# Mutating a nanobody against a Sphingomonadaceae cupin domain protein

Target, a cupin domain-containing protein from Sphingomonadaceae: MNRFLIAASLAAMAPAPAMAQDAPGAPGAYVTAGQIAAARARAVAGVRPGHGTSSQALMTYGPYTAKLEYHTGPNIANAHPGQAELFQALEGSGAMVTGGTIVRSGESSSIVGGTERRIAAGDVFIVPEGMPHWFPRVDGHLVMISVMLPAPAPITAITTK

Starting nanobody: DVQLVESGGGLVQAGGSLGLSCAASGTDSSKLFVGWYRQAPGKQREMVATSNPFSRTYYADSAKGRFTISRDNAKNTVYLQMNSLKPEDTAVYYCNYEPDNGDDPDDFYWGQGTQVTVSS

Structure prediction before any mutation:
Amino acid sequence: MNRFLIAASLAAMAPAPAMAQDAPGAPGAYVTAGQIAAARARAVAGVRPGHGTSSQALMTYGPYTAKLEYHTGPNIANAHPGQAELFQALEGSGAMVTGGTIVRSGESSSIVGGTERRIAAGDVFIVPEGMPHWFPRVDGHLVMISVMLPAPAPITAITTK
Amino acid sequence: DVQLVESGGGLVQAGGSLGLSCAASGTDSSKLFVGWYRQAPGKQREMVATSNPFSRTYYADSAKGRFTISRDNAKNTVYLQMNSLKPEDTAVYYCNYEPDNGDDPDDFYWGQGTQVTVSS
């Protein structure tokens, strides 16, 4: 009875639409609610054992990138030099740790120290550039949109900056 | 096939300086997030410094003001200059590359490490 579901999955593997990347003079970028729902479905299908996060690209517009993140367990603690990261929680809840020291052991990445707070659907928050951040626990699952806000790209006239 | 080779470790007296190198092959390091980590005996491997593709940097509190990460894209090489070394800086130092600042540990590339020993 379930043998027919495989054919539908192959149709869902059609090429993702081309996202605008650094196109000068382009109009703004737009991702519809339907495209977000489709990205969520692909993120869910992409969950792998032993991996706490499955992500899907939503948008690339010049220096800005947006992703849908589907969390089912602890993710990888990280810090983004030169980039702030804005989050909006869409579904679920969990914990977030900021600051502290990133430690990695084998394939794990976590924070020692830092400040923990709870996050839930509807919350919007920003992690400043370079600040360590980590989502060590989720309550079932957590869905977020994240947007990287990088510092301006280097220019050839660096001595005038 | 990505390979990372650290070099420049050794024995140095406290207060001294040491420069580490990480030569990459099989990838273009100028487009990657790169970092230095260290692991002392009995401790977890901790982040020391990172740099994004635009040469913005982050330093752990233990390294700020003493260590400097830098890149030479022409040599596909990343450096860690360590000054004012202390005995607690004694560790194996690893370079790390992350292709897209990702959440997936399968995307981490590690070198084999280089030993730094700081004598008192």

All structures and binding outcomes here were predicted by computer rather than measured. Numbering is sequential along each chain, with no antibody scheme.

The site spanned target strands and loops. The nanobody's framework residues Arg45 and Met47 made backbone hydrogen bonds with target Arg104 and Ile102, respectively. Binder Tyr37, Asn96, Glu98, Phe108 and Trp110 surrounded that arginine. CDR2 lay against target Pro81, while an acidic CDR3 reached target Arg48, His51 and His80.

Each candidate was built from and compared with the reference, the best design so far. All mutations were in the nanobody.

## Candidate 1

Asn96→Leu + Asn101→Ile + Asp103→Arg underperformed the starting design in silico. Asn96 had hydrogen-bonded to target Arg104, and Asn101 to target Asn78 and His80, which hydrocarbon side chains cannot do. Arginine reversed the charge of Asp103, which had sat near target Glu69. The candidate could not be placed reliably, so its own contacts were unknown.

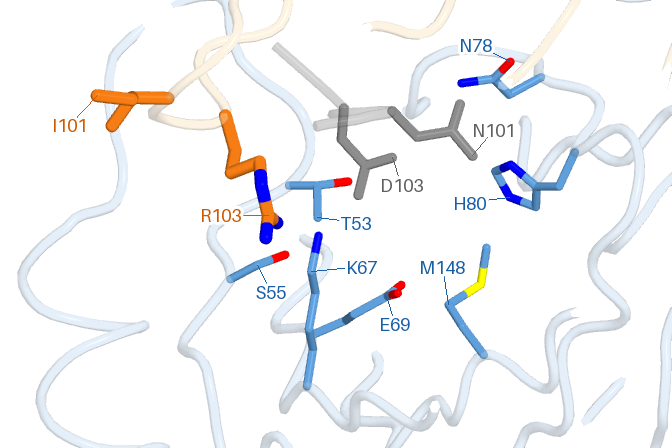
Asn101→Ile and Asp103→Arg are overlaid on the reference pose, with old side chains gray, new ones orange, and target residues including Glu69, Asn78 and His80 blue. In every panel, a dashed line is a polar contact in that particular model; the discussion ignores those that don't recur across predictions.

## Candidate 2

Phe54→Pro + Tyr58→Phe + Glu98→Asp also underperformed, with no dependable binding geometry. Phe54 had lacked a steady contact, while Tyr58 had rested on target Gly130 and Pro132. Aspartate kept the charge of Glu98 but shortened its reach, possibly straining the salt bridge to target Arg104.

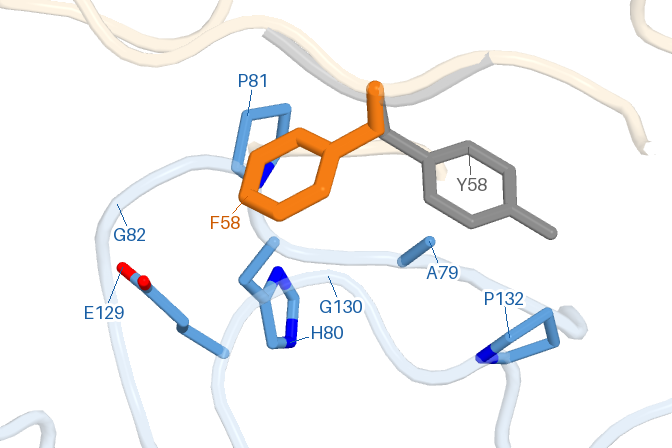
Tyr58→Phe is superimposed on the reference pose near target Pro81, Gly130 and Pro132.

## Candidate 3

With Arg56→Ser + Asp106→Gln + Phe108→Pro, the nanobody underperformed in silico and its placement was uncertain. The mutations removed the charges that had paired Arg56 with target Glu129 and Asp106 with target Arg48. They also removed the ring lying against target Ile76 and Arg104. Any of these losses could have mattered.

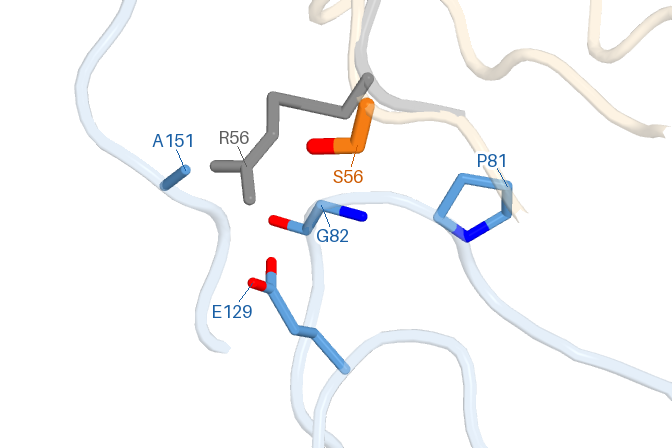
Arg56→Ser is shown on the reference pose beside target Pro81, Gly82 and Glu129.

## Candidate 4

Gly102→Ala outperformed the starting design in silico and became the reference. This CDR3 position only grazed the target, at Asn78 before and Ile76 afterward. Elsewhere, binder Asp103 gained a hydrogen bond to target Ser55, while binder Asn101 and Pro105 lost their packing against target His80 and His51, respectively. Alanine restricts a backbone more than glycine, so the benefit may have come from a change in loop shape within this particular sequence.

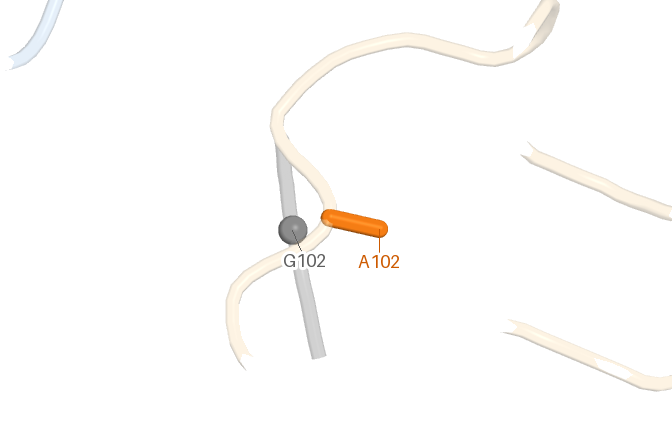
Gly102→Ala is shown with no target residue near enough to draw.

## Candidate 5

Asp104→Glu + Asp106→Ala + Phe108→Arg underperformed the new reference by a wide margin, yielding no trustworthy complex. Binder Asp104 had formed a salt bridge with target Arg48 and a hydrogen bond with target His51, whereas Asp106 was by now marginal. A longer acid may have fitted poorly, and replacing Phe108 with arginine risked repelling target Arg104.

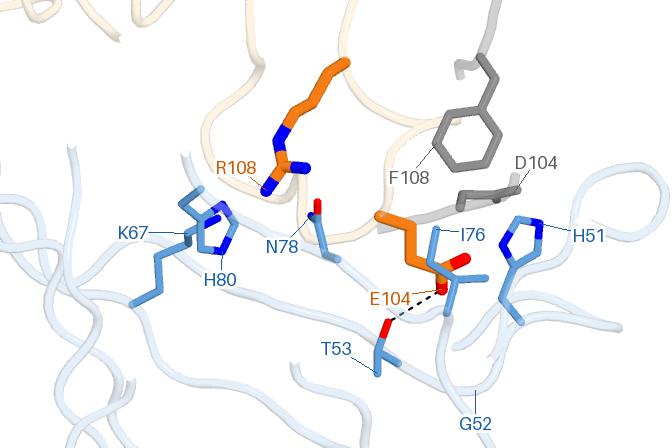
Asp104→Glu and Phe108→Arg appear with target His51, Lys67 and Ile76.

## Candidate 6

The CDR2 combination Ser51→His + Thr57→Ile + Tyr58→Phe greatly underperformed in silico. Ser51 and Thr57 had only brushed target Pro81, and Tyr58 had covered target Pro81, Gly130 and Pro132. Bulkier residues might have crowded this patch, but the predicted arrangement was too uncertain to tell.

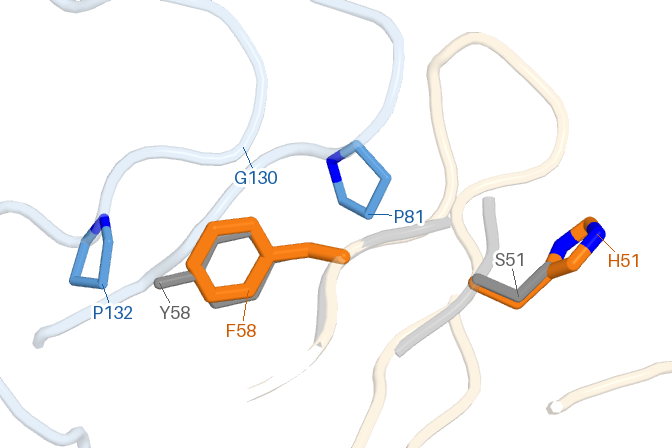
Tyr58→Phe and Ser51→His are mapped onto the reference pose by target Pro81, Gly130 and Pro132.

## Candidate 7

Phe33→Tyr + Asn52→His + Tyr58→Phe underperformed heavily and found no convincing position on the target. All three original residues had touched target Pro81, and Asn52 had also hydrogen-bonded to its backbone. A histidine ring may not reproduce the geometry of that small amide, although its effect was not isolated.

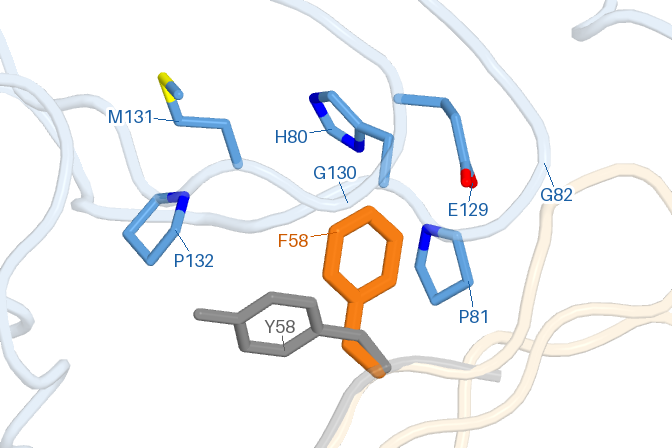
Tyr58→Phe is laid over the reference pose near target Pro81, Gly130 and Pro132.

## Candidate 8

Phe33→Thr + Asn96→Phe + Phe108→Asn strongly underperformed in silico. Phe33 in CDR1 had leaned on target His80 and Pro81. The other two mutations exchanged polar and aromatic character around target Arg104, removing a hydrogen-bonding amide and a packing ring. That may have disrupted the arginine's surroundings, though no reliable structure emerged.

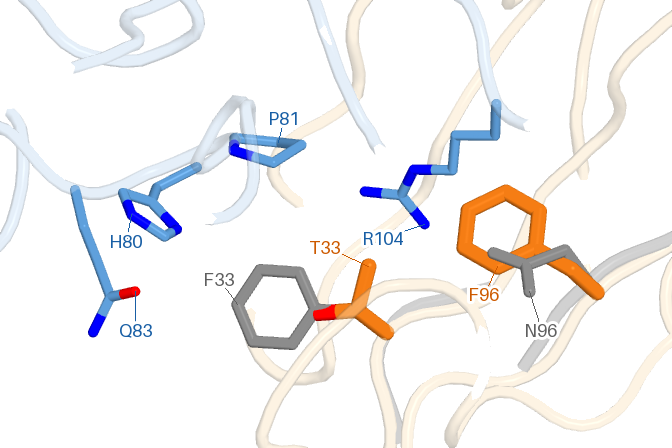
Phe33→Thr and Asn96→Phe are placed on the reference pose with target His80, Pro81 and Arg104.

## Candidate 9

Carrying Phe33→Asn + Ala102→Ile + Asp104→Ala, this candidate underperformed severely, and its binding mode was unresolved. It lost the ring beside target His80 and Pro81 and added a branched side chain near target Ile76. Alanine also could not keep the bonds from binder Asp104 to target Arg48 and His51, a plausible source of the drop.

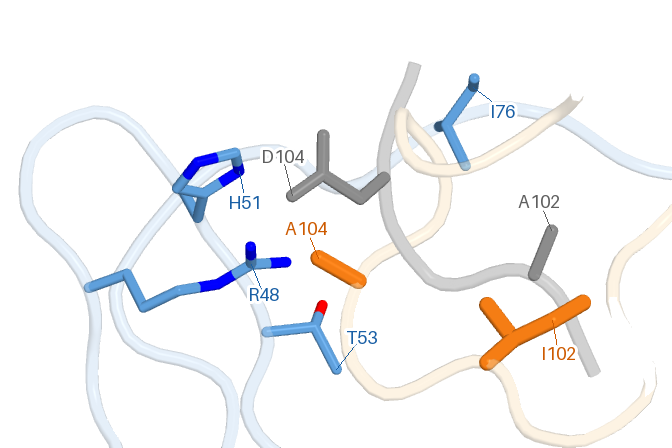
Asp104→Ala and Ala102→Ile are drawn with target Arg48, His51 and Ile76.

## Candidate 10

Arg56→Tyr + Glu98→Ala + Asn101→Asp underperformed by a large margin in silico, without a credible pose. Asn101 had only skimmed target Lys67 and Met148. The likelier costs were the removal of the charges linking Arg56 to target Glu129 and Glu98 to target Arg104.

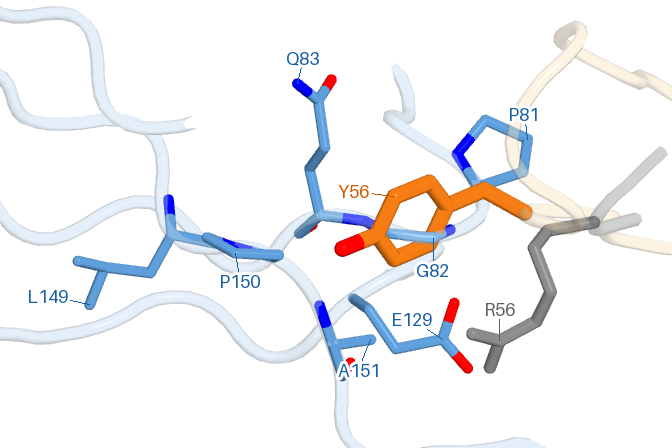
Arg56→Tyr is overlaid on the reference pose among target Pro81, Gly82, Glu129 and Ala151.

## Candidate 11

Phe33→Asn + Thr50→Leu + Asp103→Glu greatly outperformed the reference in silico and replaced it. The pose shifted, and Asn33 made no steady contact where phenylalanine had met target His80 and Pro81, so that ring was dispensable here. Leu50 extended the packing of Thr50 from target Pro81 to Ala79 as well, a natural match between nonpolar groups.

Glu103 kept the aspartate's hydrogen bond to target Ser55 and salt bridge to target Lys67. Broader packing and a longer acidic reach may both have helped, but no single mutation could be credited.

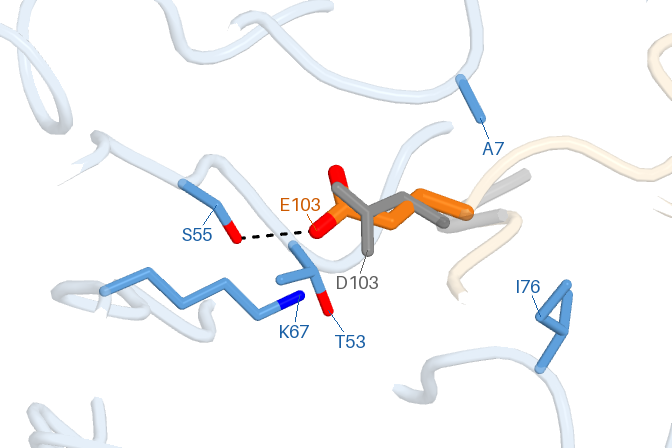
Asp103→Glu is shown with target Thr53, Ser55 and Lys67.

## Candidate 12

Asn52→Ile + Asp100→Met + Glu103→Ser underperformed sharply and adopted a different pose. Ile52 lay against target Gln83 and Pro150, without the asparagine's hydrogen bond to target Pro81. Position 100 made only glancing contacts before and after. Ser103 touched target Thr53 and Ser54 and bonded to the backbone of target Ser55, but the salt bridge to target Lys67 was gone. Losing these polar anchors may have let the nanobody move.

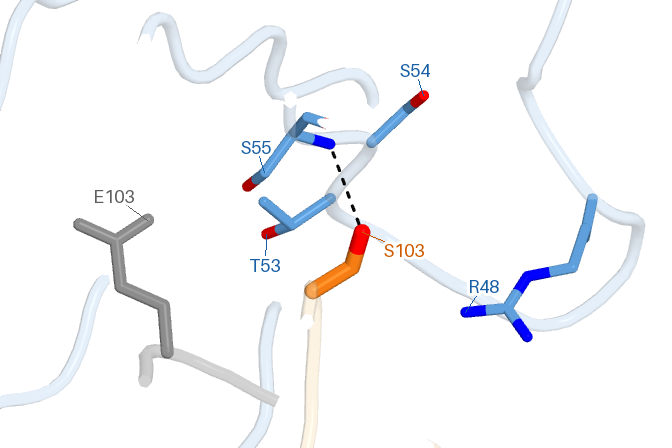
Glu103→Ser is shown near target Thr53, Ser54 and Ser55, with the old binder superimposed on the new pose.

## Candidate 13

In silico, Tyr97→His + Glu98→Val + Asp107→Ser greatly underperformed, leaving the complex ill defined. Neither Tyr97 nor Asp107 had held a steady target contact. Suspicion therefore fell on the lost salt bridge from Glu98 to target Arg104, though effects on CDR3 shape remained possible.

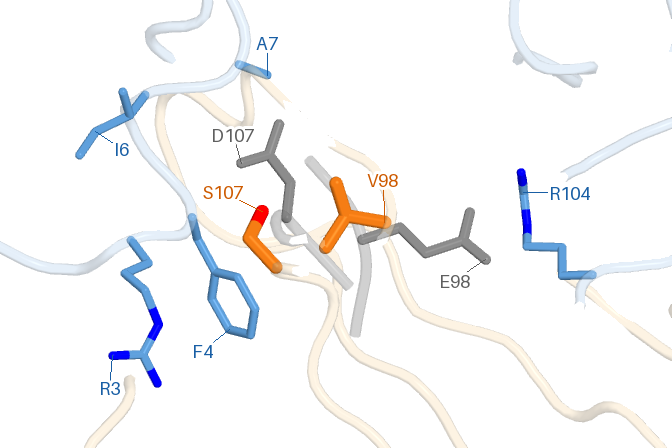
Glu98→Val and Asp107→Ser are set on the reference pose with target Arg3, Phe4 and Arg104.

## Candidate 14

Tyr58→Val + Asn101→Asp + Ala102→Gly outperformed in silico and was carried forward as the reference. In a shifted pose, Val58 packed against target Pro81 and Gly130, where tyrosine had met Gly130 and Pro132. Asn101 had lacked a steady partner, but Asp101 formed a salt bridge with target Lys67 and lay against target His80. This may have outweighed its closeness to the like charge of target Glu69.

Restoring glycine at 102 preserved a backbone hydrogen bond to target Asn78, which needs no side chain. Binder Glu103 also gained packing against target Thr53.

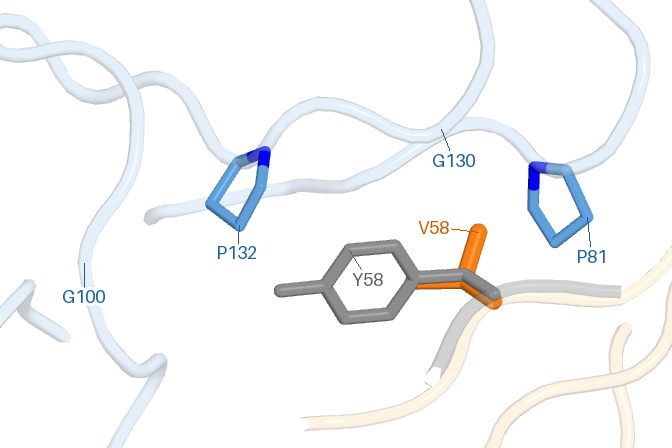
Tyr58→Val appears beside target Pro81, Gly130 and Pro132.

## Candidate 15

Asn52→Ser + Thr57→Trp + Asp107→Tyr underperformed by a wide margin. The shorter Ser52 still touched target Pro81 but no longer hydrogen-bonded to its backbone. Trp57 merely grazed that proline, as threonine had, and Tyr107 scarcely reached target Glu107.

Elsewhere, binder Asp100 lost its hydrogen bonds to target His80, and Glu103 its packing against target Thr53. Contacts gained with target Ala79, Arg104 and Arg48 apparently did not compensate.

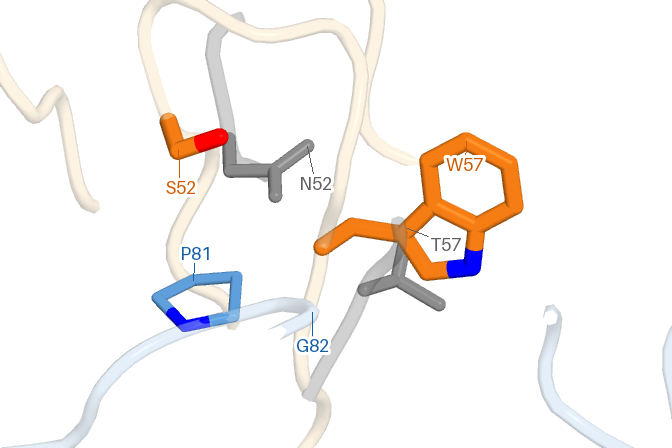
Asn52→Ser and Thr57→Trp are drawn next to target Pro81 and Gly82.

## Candidate 16

With Asp100→Asn + Pro105→Asn + Asp107→Tyr, the design underperformed heavily in silico and could not be positioned with confidence. Asp100 had hydrogen-bonded to target His80, Pro105 had rested on target Ile76 and Glu107, and Asp107 had had no steady partner. Neutralizing the acid at 100 or putting a small polar residue against the isoleucine may have been costly.

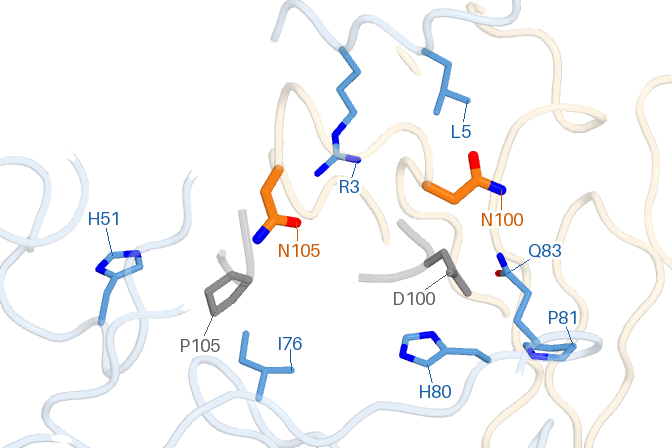
Pro105→Asn and Asp100→Asn are overlaid on the reference pose near target His51, Ile76 and His80.

## Candidate 17

Asp28→Ile + Ser55→Gly + Pro105→Tyr outperformed the reference in silico and took its place. Binder positions 28 and 55 had no steady target contact before or after. Tyr105 kept the proline's packing against target Ile76 and Glu107, extended it to target Ser108, and hydrogen-bonded to the backbone and side chain of target Ser109.

As the pose shifted, binder Leu50 regained target Ala79 and Asp101 gained a hydrogen bond to target Asn78. Tyrosine's ring and hydroxyl offered the most direct explanation, although it was not tested alone.

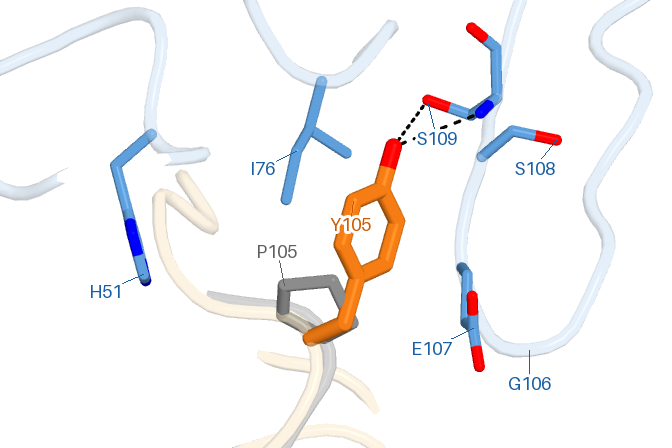
Pro105→Tyr is shown with target Ile76, Glu107, Ser108 and Ser109.

## The final design and what the predictions favored

Candidate 17 was the best overall and far outperformed the start in silico. It carried Asp28→Ile + Phe33→Asn + Thr50→Leu + Ser55→Gly + Tyr58→Val + Asn101→Asp + Asp103→Glu + Pro105→Tyr, and its interface was predicted with confidence.

Final nanobody: DVQLVESGGGLVQAGGSLGLSCAASGTISSKLNVGWYRQAPGKQREMVALSNPFGRTVYADSAKGRFTISRDNAKNTVYLQMNSLKPEDTAVYYCNYEPDDGEDYDDFYWGQGTQVTVSS

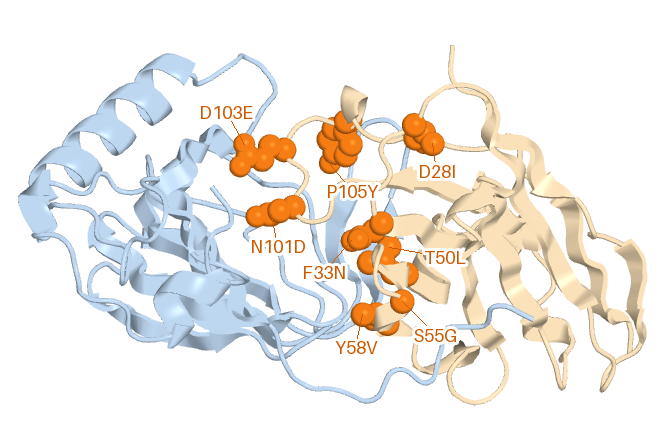
The whole final complex is shown with the target pale blue, the binder pale orange, and side chains that differ from the start as orange spheres.

The predictions favored enclosing target Arg104 with an acid at binder position 98 and aromatic rings at 37, 108 and 110, beside the backbone pairing from framework positions 45 and 47. Around target Pro81, they favored the binder's aliphatic Leu50 and Val58, the hydrogen-bonding amide of Asn52, and Arg56 reaching to target Glu129.

In CDR3, they favored acids with specific partners: Asp100 with target His80, Asp101 with target Lys67, Glu103 with target Ser55, and Asp104 with target Arg48 and His51. Binder Tyr105 suited the mixed nonpolar and polar surface around target Ile76 and Ser109.

Most mutations came in groups, so these preferences remained inferences; Phe33→Asn and Asn101→Asp each appeared in both a losing and a winning combination. With that limit, the predictions favored keeping an acid at binder position 103 and avoiding replacement of binder Asn52, Arg56, Asn96, Glu98, Asp100, Asp104 or Phe108, since every candidate that changed one of them underperformed.